Target: a GlcG/HbpS family heme-binding protein from Sodalis, possibly a single domain: MAFGAHHRCPPLPRLLAQRKAYTALMLRRSTCQVSEEVQRGAMALGVLNDAMLLPMPGGMPIRMQGAVVGAIGISGLPVEQDIALAESWAQRFG

Starting nanobody, numbered sequentially along the chain: DVQLQESGGGLVQAGGSLRLSCAASGSVFSFYGMGWWRQAPGKEREFVARINRKGRILLADSVKGRFTISIDSAENTLALQMNRLKPEDTAVYYCFATGDAFYWGQGTQVTVSS

Backbone model:
């Protein structure tokens, strides 16, 4: 009898956090803003052809002297707490 | 660019009240959320309160039951009503807002005397 090892799927919050940070970095704005732009039809992520983009709140760009130099993504909490924590980290560097 | 301007700070006796206001360039409803941070001398900045444009509120445990955050749509301002103030509430209070990025104002001093 053989037992297969089950792959541990990446924790969903960790994957979502990575994609939120990626989205904020690539689009140079909060994923709150990206989510709103998608919702109101101002942006269609499908035309960008990038499966990593995620218009879900909880991502923030890190700015230094106005330039985006990085991004933070938070996931795994209620959405308002994800957002507040991302804001907390962004203000430390901005 | 986003401009945030705090007002309403000052000197108040312990047990007293103050109301802080934050005016924004443009509609306060254009932001995903707004709120307040504070920084006491020699301490790191501390979260105080956040309200989103649907009215959902987060408060720091240290201010629950004493502080109320709201949006005044008639005046287009964010407000922080601070009651039963303690000397530990002494800090510079910063308004913040989230849109495409995180924005904050220059701060207003609140001093609570014993």
């Amino acid at each position: 009898m053989a037992f297969g090892a089950h792959h541990r799927c990446p924790p969903l919050p960790r994957l979502l956090a990575q994609r939120k940070a990626y989205t904020a970095l690539m689009l140079r704005r909060s994923t709150c803003q990206v989510s709103e732009e998608v919702q109101r039809g101002a942006m269609a992520l499908g035309v960008l052809n990038d499966a990593m983009l995620l218009p879900m709140p909880g991502g923030m760009p890190i700015r230094m002297q106005g330039a985006v130099v990085g991004a933070i993504g938070i996931s795994g909490l209620p959405v308002e707490q994800d957002i507040a924590l991302a804001e907390s980290w962004a203000q430390r560097f901005g | 660019d986003v401009q945030l301007q705090e007002s309403g700070g000052g000197l108040v006796q312990a047990g007293g009240s103050l109301r802080l206001s934050c005016a924004a360039s443009g509609s306060v409803f254009s932001f995903y959320g707004m709120g307040w941070w504070r920084q006491a001398p020699g301490k790191e900045r501390e979260f105080v309160a956040r309200i989103n444009r649907k009215g959902r509120i987060l408060l720091a445990d240290s201010v629950k039951g004493r502080f109320t955050i709201s949006i005044d749509s008639a005046e287009n301002t964010l407000a922080l009503q601070m009651n039963r103030l303690k000397p530990e509430d002494t800090a510079v209070y910063y308004c913040f807002a989230t849109g495409d990025a995180f924005y904050w104002g220059q701060g207003t001093q609140v001093t609570v005397s014993s």

All structures and binding effects here are computed predictions, not experimental findings.

## Candidate 1: positions 99 and 102

The binder's CDR3 swaps G to R at position 99 and F to L at position 102. G99 makes a backbone hydrogen bond to target S30, and F102 rests against target E87 and Q91. Is this variant going to bind worse?

Prediction: No, better, and it becomes the parent sequence. R99 keeps the bond, which needs no particular side chain, and L102 keeps the same neighbours, although binder R45 loses its hydrogen bond to Q91. These contacts don't explain the gain.

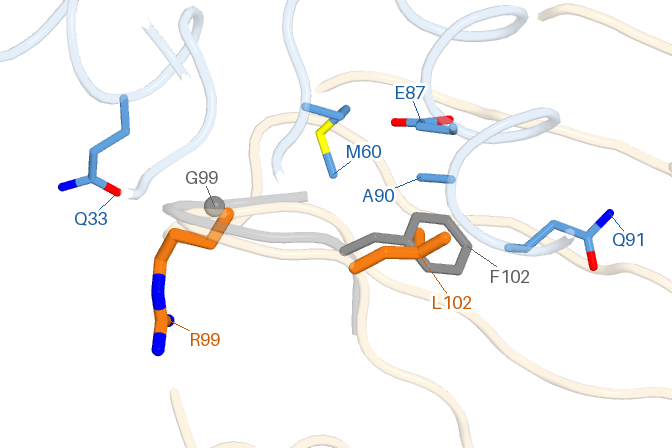
F102L and G99R near target M60, E87 and Q91, with old side chains gray, new ones orange and target residues blue. In every panel, a dashed line is a polar contact in that particular model; only those that persist from model to model count as bonds in the text.

## Candidate 2: positions 50 and 101

The swaps are R to H at position 50, in CDR2, and A to D at position 101. R50 forms salt bridges with target E80 and E87, while A101 touches target R63. Is this a stronger binder than the parent sequence, or a weaker one?

Prediction: A much weaker one, with no reliable binding pose. Histidine is shorter and mostly uncharged, so it probably cannot bridge the glutamates, though D101 may also contribute.

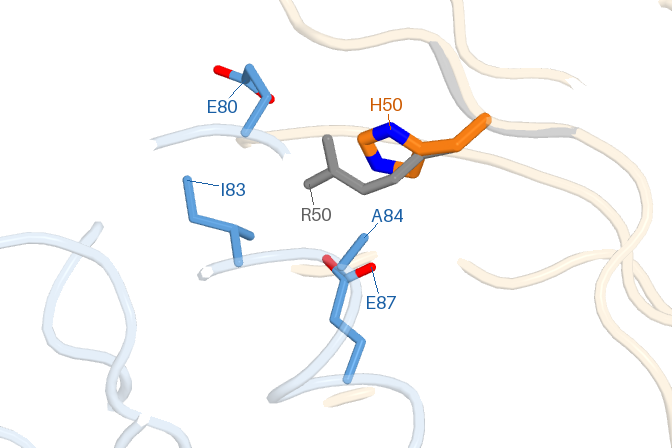
R50H overlaid on the parent pose, near target E80 and E87.

## Candidate 3: positions 32 and 102

This candidate swaps Y to D at position 32, in CDR1, and L to G at position 102. Y32 lies against target C32, Q33 and E36, and L102 against target E87 and Q91. Would this raise or lower binding?

Prediction: Lower it sharply, most likely, with no convincing pose. Aspartate would bring negative charge near E36, and glycine removes a packing side chain. Either could be responsible.

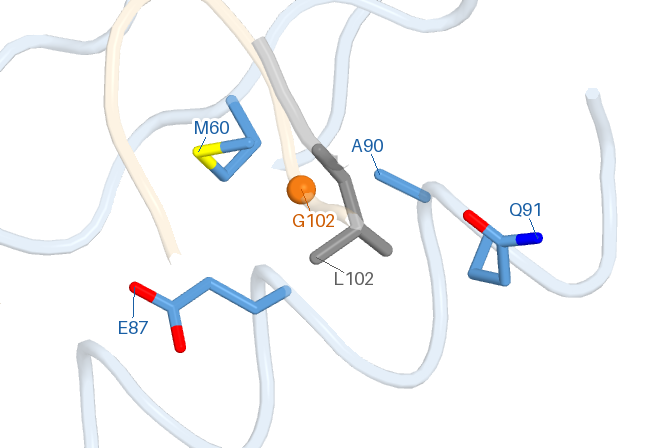
L102G near target M60, E87, A90 and Q91.

## Candidate 4: positions 56 and 102

Take R to Y at position 56, in CDR2, and L to V at position 102. R56 only grazes target E80, while L102 meets target E87 and Q91. Good idea or bad idea for binding?

Prediction: Bad idea; binding drops steeply. Y56 leans on E80, binder L58 reaches target Q81, and V102 touches target M60 and E87 but not Q91. Valine may be too short, though the contacts hardly explain so large a loss.

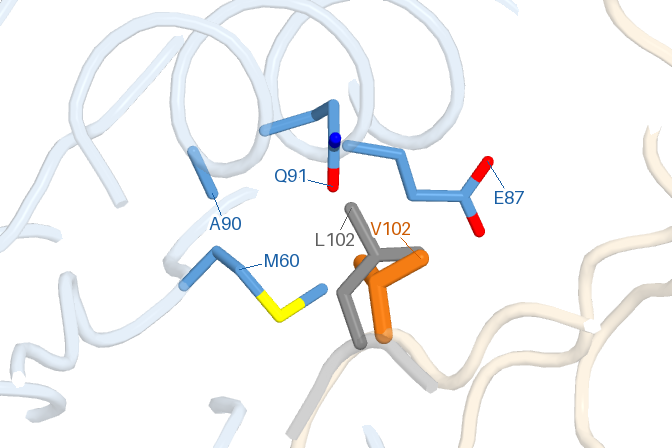
L102V near target M60, E87, A90 and Q91.

## Candidate 5: positions 32 and 52

The swaps are Y to E at position 32 and N to Y at position 52. Y32 covers target C32, Q33 and E36, and N52, in CDR2, hydrogen-bonds to target E80. Will the variant bind worse?

Prediction: Yes, far worse, and its placement is uncertain. Binder E32 may repel E36, and a tyrosine ring may not fit where the compact asparagine sits.

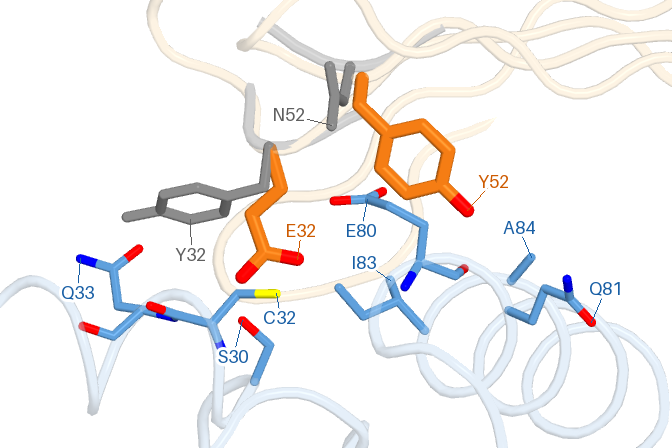
Y32E and N52Y overlaid on the parent pose, near target C32, Q33 and E80.

## Candidate 6: positions 32 and 58

Here the swaps are Y to L at position 32 and L to R at position 58. Y32 contacts target C32, Q33 and E36, while L58, in CDR2, brushes target E80 and A84. Which describes the result, stronger or weaker?

Prediction: Much weaker, without a dependable pose. Leucine adds no charge, so losing the flat ring may matter in itself, but R58 could equally be the cause.

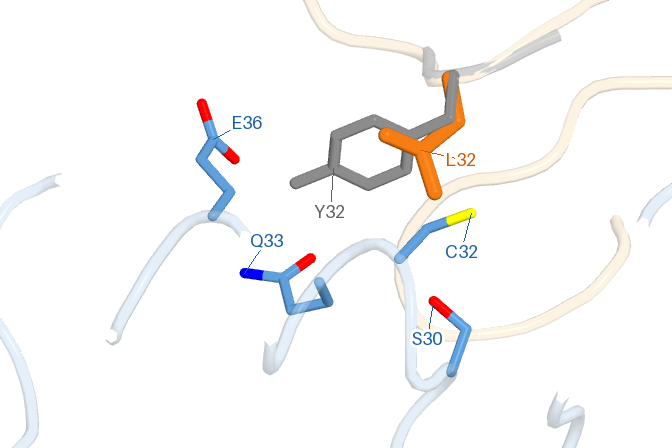
Y32L overlaid on the parent pose, near target C32, Q33 and E36.

## Candidate 7: positions 50 and 98

This candidate swaps R to K at position 50 and T to Y at position 98. R50 pairs with target E80 and E87. T98, in CDR3, touches target M60 and hydrogen-bonds to E87. Should binding rise or fall?

Prediction: Fall a long way, most likely, with no clear pose. Lysine keeps the charge but lacks arginine's broad, forked tip, and tyrosine may crowd threonine's site.

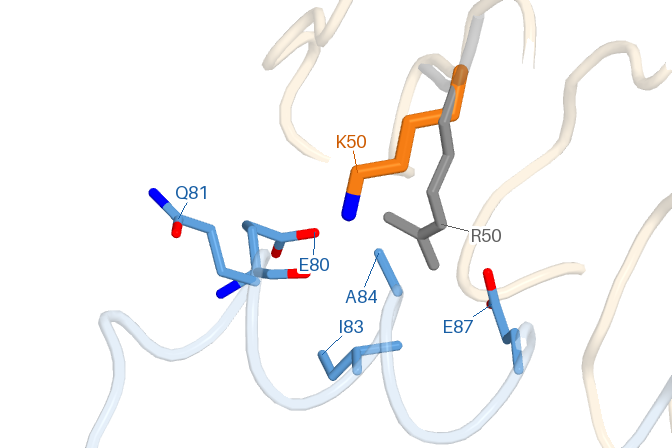
R50K overlaid on the parent pose, near target E80 and E87.

## Candidate 8: positions 50 and 53

Try R to L at position 50 and R to L at position 53, both in CDR2. R50 bridges target E80 and E87, while R53 just skims target E36. Good or bad for binding?

Prediction: Bad; binding plunges and no trustworthy pose emerges. Leucine cannot form salt bridges, so the loss of R50 is the likelier cause.

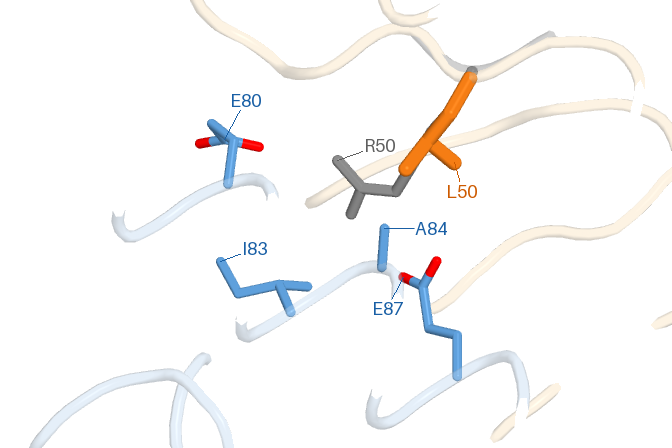
R50L overlaid on the parent pose, near target E80 and E87.

## Candidate 9: positions 32 and 56

The swaps are Y to F at position 32 and R to L at position 56. Y32 sits against target C32, Q33 and E36, and R56 hardly reaches target E80. Is binding going to be worse?

Prediction: No, better, and both swaps enter the parent sequence. F32 keeps the same partners, suggesting that the hydroxyl is dispensable. L56 now rests on E80, and binder D100 touches Q33. Closer packing may help, but neither swap can take sole credit.

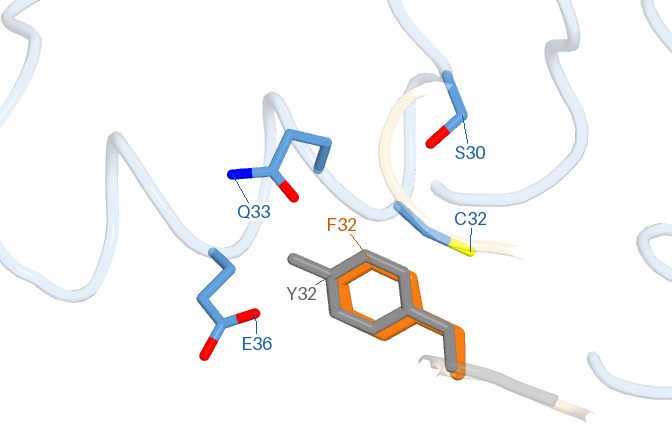
Y32F near target C32, Q33 and E36.

## Candidate 10: positions 50 and 99

This candidate swaps R to N at position 50 and R to T at position 99. R50 bridges target E80 and E87 and touches A84, while R99's backbone bonds to target S30. A stronger binder or a weaker one?

Prediction: A far weaker one, with no settled pose. Threonine can offer the same backbone bond, so suspicion falls mainly on the short, neutral N50.

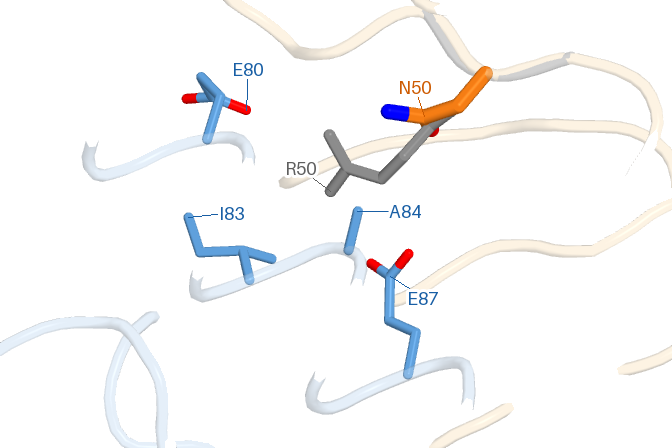
R50N overlaid on the parent pose, near target E80, A84 and E87.

## Candidate 11: positions 50 and 100

Now R to N at position 50 accompanies D to Q at position 100. R50 pairs with target E80 and E87. D100 bonds backbone to backbone with target S30, touches Q33 and forms a salt bridge with R63. Would this raise or lower binding?

Prediction: Lower it greatly, most likely, leaving the pose unresolved. Both swaps remove charges that complement the target, which plausibly explains the loss.

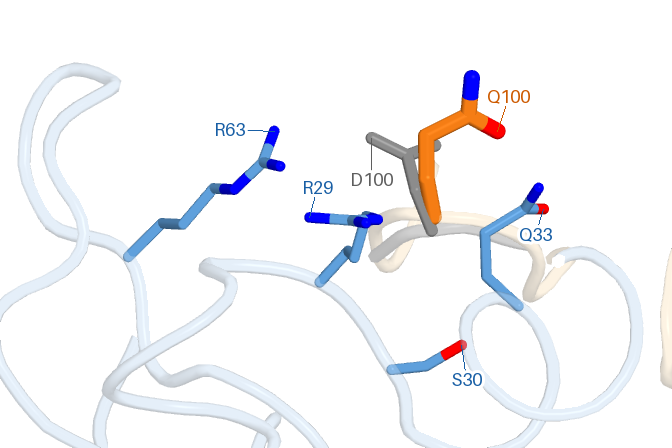
D100Q overlaid on the parent pose, near target S30, Q33 and R63.

## Candidate 12: positions 52 and 100

Consider N to Q at position 52 and D to E at position 100, each adding one carbon. N52 hydrogen-bonds to target E80, and D100 engages target S30, Q33 and R63. Good idea or bad?

Prediction: Bad idea; binding falls heavily. Q52 still bonds to E80, and E100 keeps S30 and Q33 but loses the R63 salt bridge. The extra length may fit poorly, though the contacts explain this only in part.

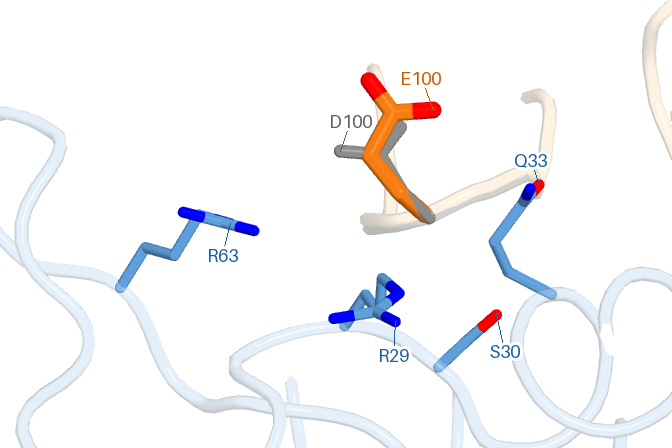
D100E near target S30, Q33 and R63.

## Candidate 13: positions 53 and 101

The swaps are R to Y at position 53 and A to L at position 101. R53 grazes target E36, and A101 touches target R63. Will this variant bind worse?

Prediction: No, far better, and it becomes the parent sequence. Y53 makes no lasting target contact, while L101 spans target P61 and R63. Binder E44 gains a salt bridge to target R92, and binder W37 and L58 meet E87 and E80, respectively. D100 loses Q33 and its R63 salt bridge, so that bridge seems dispensable here, and T98 packs less against E87. Leucine's larger nonpolar surface is a plausible cause, though untested alone.

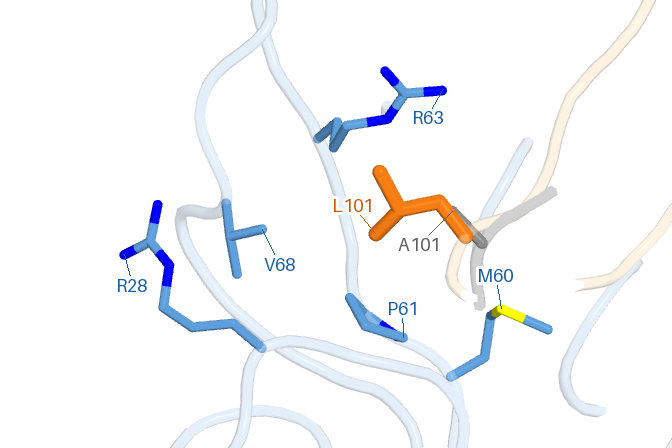
A101L near target P61, R63 and V68.

## Candidate 14: positions 52 and 98

This candidate swaps N to K at position 52 and T to H at position 98. N52 hydrogen-bonds to target E80, while T98 touches target M60 and bonds to E87. Stronger or weaker than the parent sequence?

Prediction: Much weaker, with no credible pose. Although lysine's charge should suit E80, both replacements are larger, and these sites may need compact polar groups.

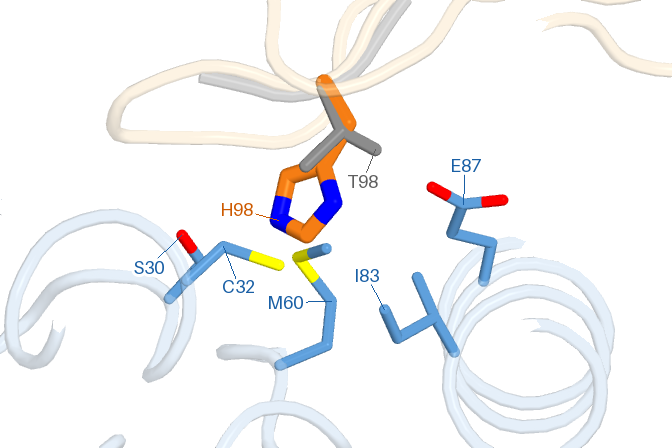
T98H overlaid on the parent pose, near target M60 and E87.

## Candidate 15: positions 32 and 102

The swaps are F to Y at position 32 and L to Y at position 102. F32 covers target C32, Q33 and E36. L102 nestles among target M60, E87, A90 and Q91, its backbone bonding to R63. Should binding rise or fall?

Prediction: Fall steeply, most likely, with no firm pose. Earlier parents accommodate Y32, so Y102 is the stronger suspect. The starting F102 also fits, hinting that the hydroxyl, or a ring in this changed setting, is unwelcome.

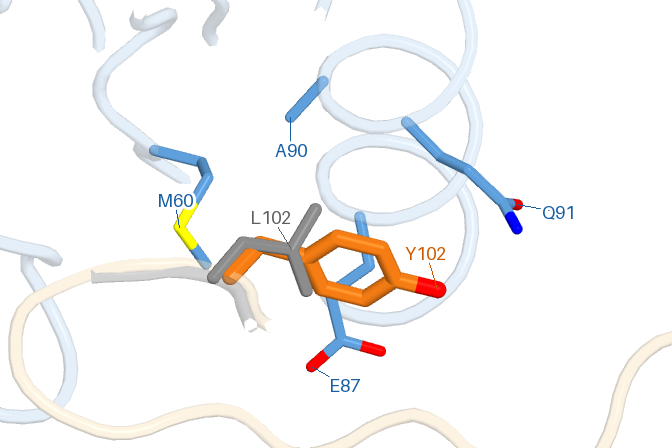
L102Y near target M60, E87, A90 and Q91.

## Candidate 16: positions 32 and 100

Take F to V at position 32 and D to Q at position 100. F32 lies on target C32, Q33 and E36, while D100 holds target S30 through its backbone. Good or bad for binding?

Prediction: Bad; binding drops sharply and the pose is uncertain. Valine probably covers too little of the ring's patch, and the longer glutamine may disturb the loop.

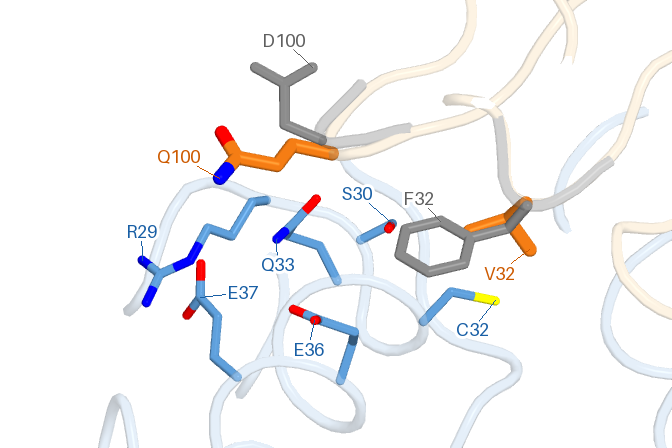
F32V and D100Q overlaid on the parent pose, near target S30, C32, Q33 and E36.

## What this target wants

Candidate 13 is the best overall, predicted to bind far better than the start. It carries Y to F at position 32, R to Y at 53, R to L at 56, G to R at 99, A to L at 101 and F to L at 102.

Final sequence: DVQLQESGGGLVQAGGSLRLSCAASGSVFSFFGMGWWRQAPGKEREFVARINYKGLILLADSVKGRFTISIDSAENTLALQMNRLKPEDTAVYYCFATRDLLYWGQGTQVTVSS

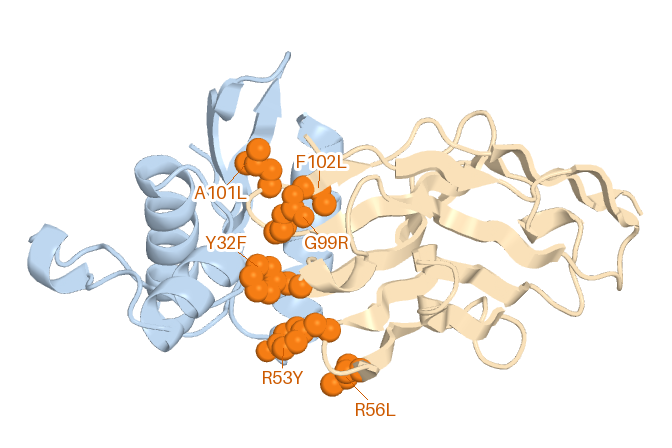
The final complex, with the target pale blue, the binder pale orange and changed side chains as orange spheres.

Because every swap comes paired with another, preferences at single positions are inferences. The predictions favor arginine at binder position 50 to bridge target E80 and E87, supported by compact hydrogen-bonding side chains, N52 and T98. They favor an aromatic ring at 32 against target C32, Q33 and E36. Leucines suit 56 and 58 beside target E80, 101 over P61 and R63, and 102 among M60, E87, A90 and Q91.

Binder positions 99 and 100 hold target S30 through their backbones, with the short aspartate preferred at 100. Framework residues W37, E44, R45 and W104 complete the interface along the target helix from E87 to R92.

The predictions argue against replacing R50, removing the ring at 32, enlarging 52, 98 or 100, and placing glycine, valine or tyrosine at 102.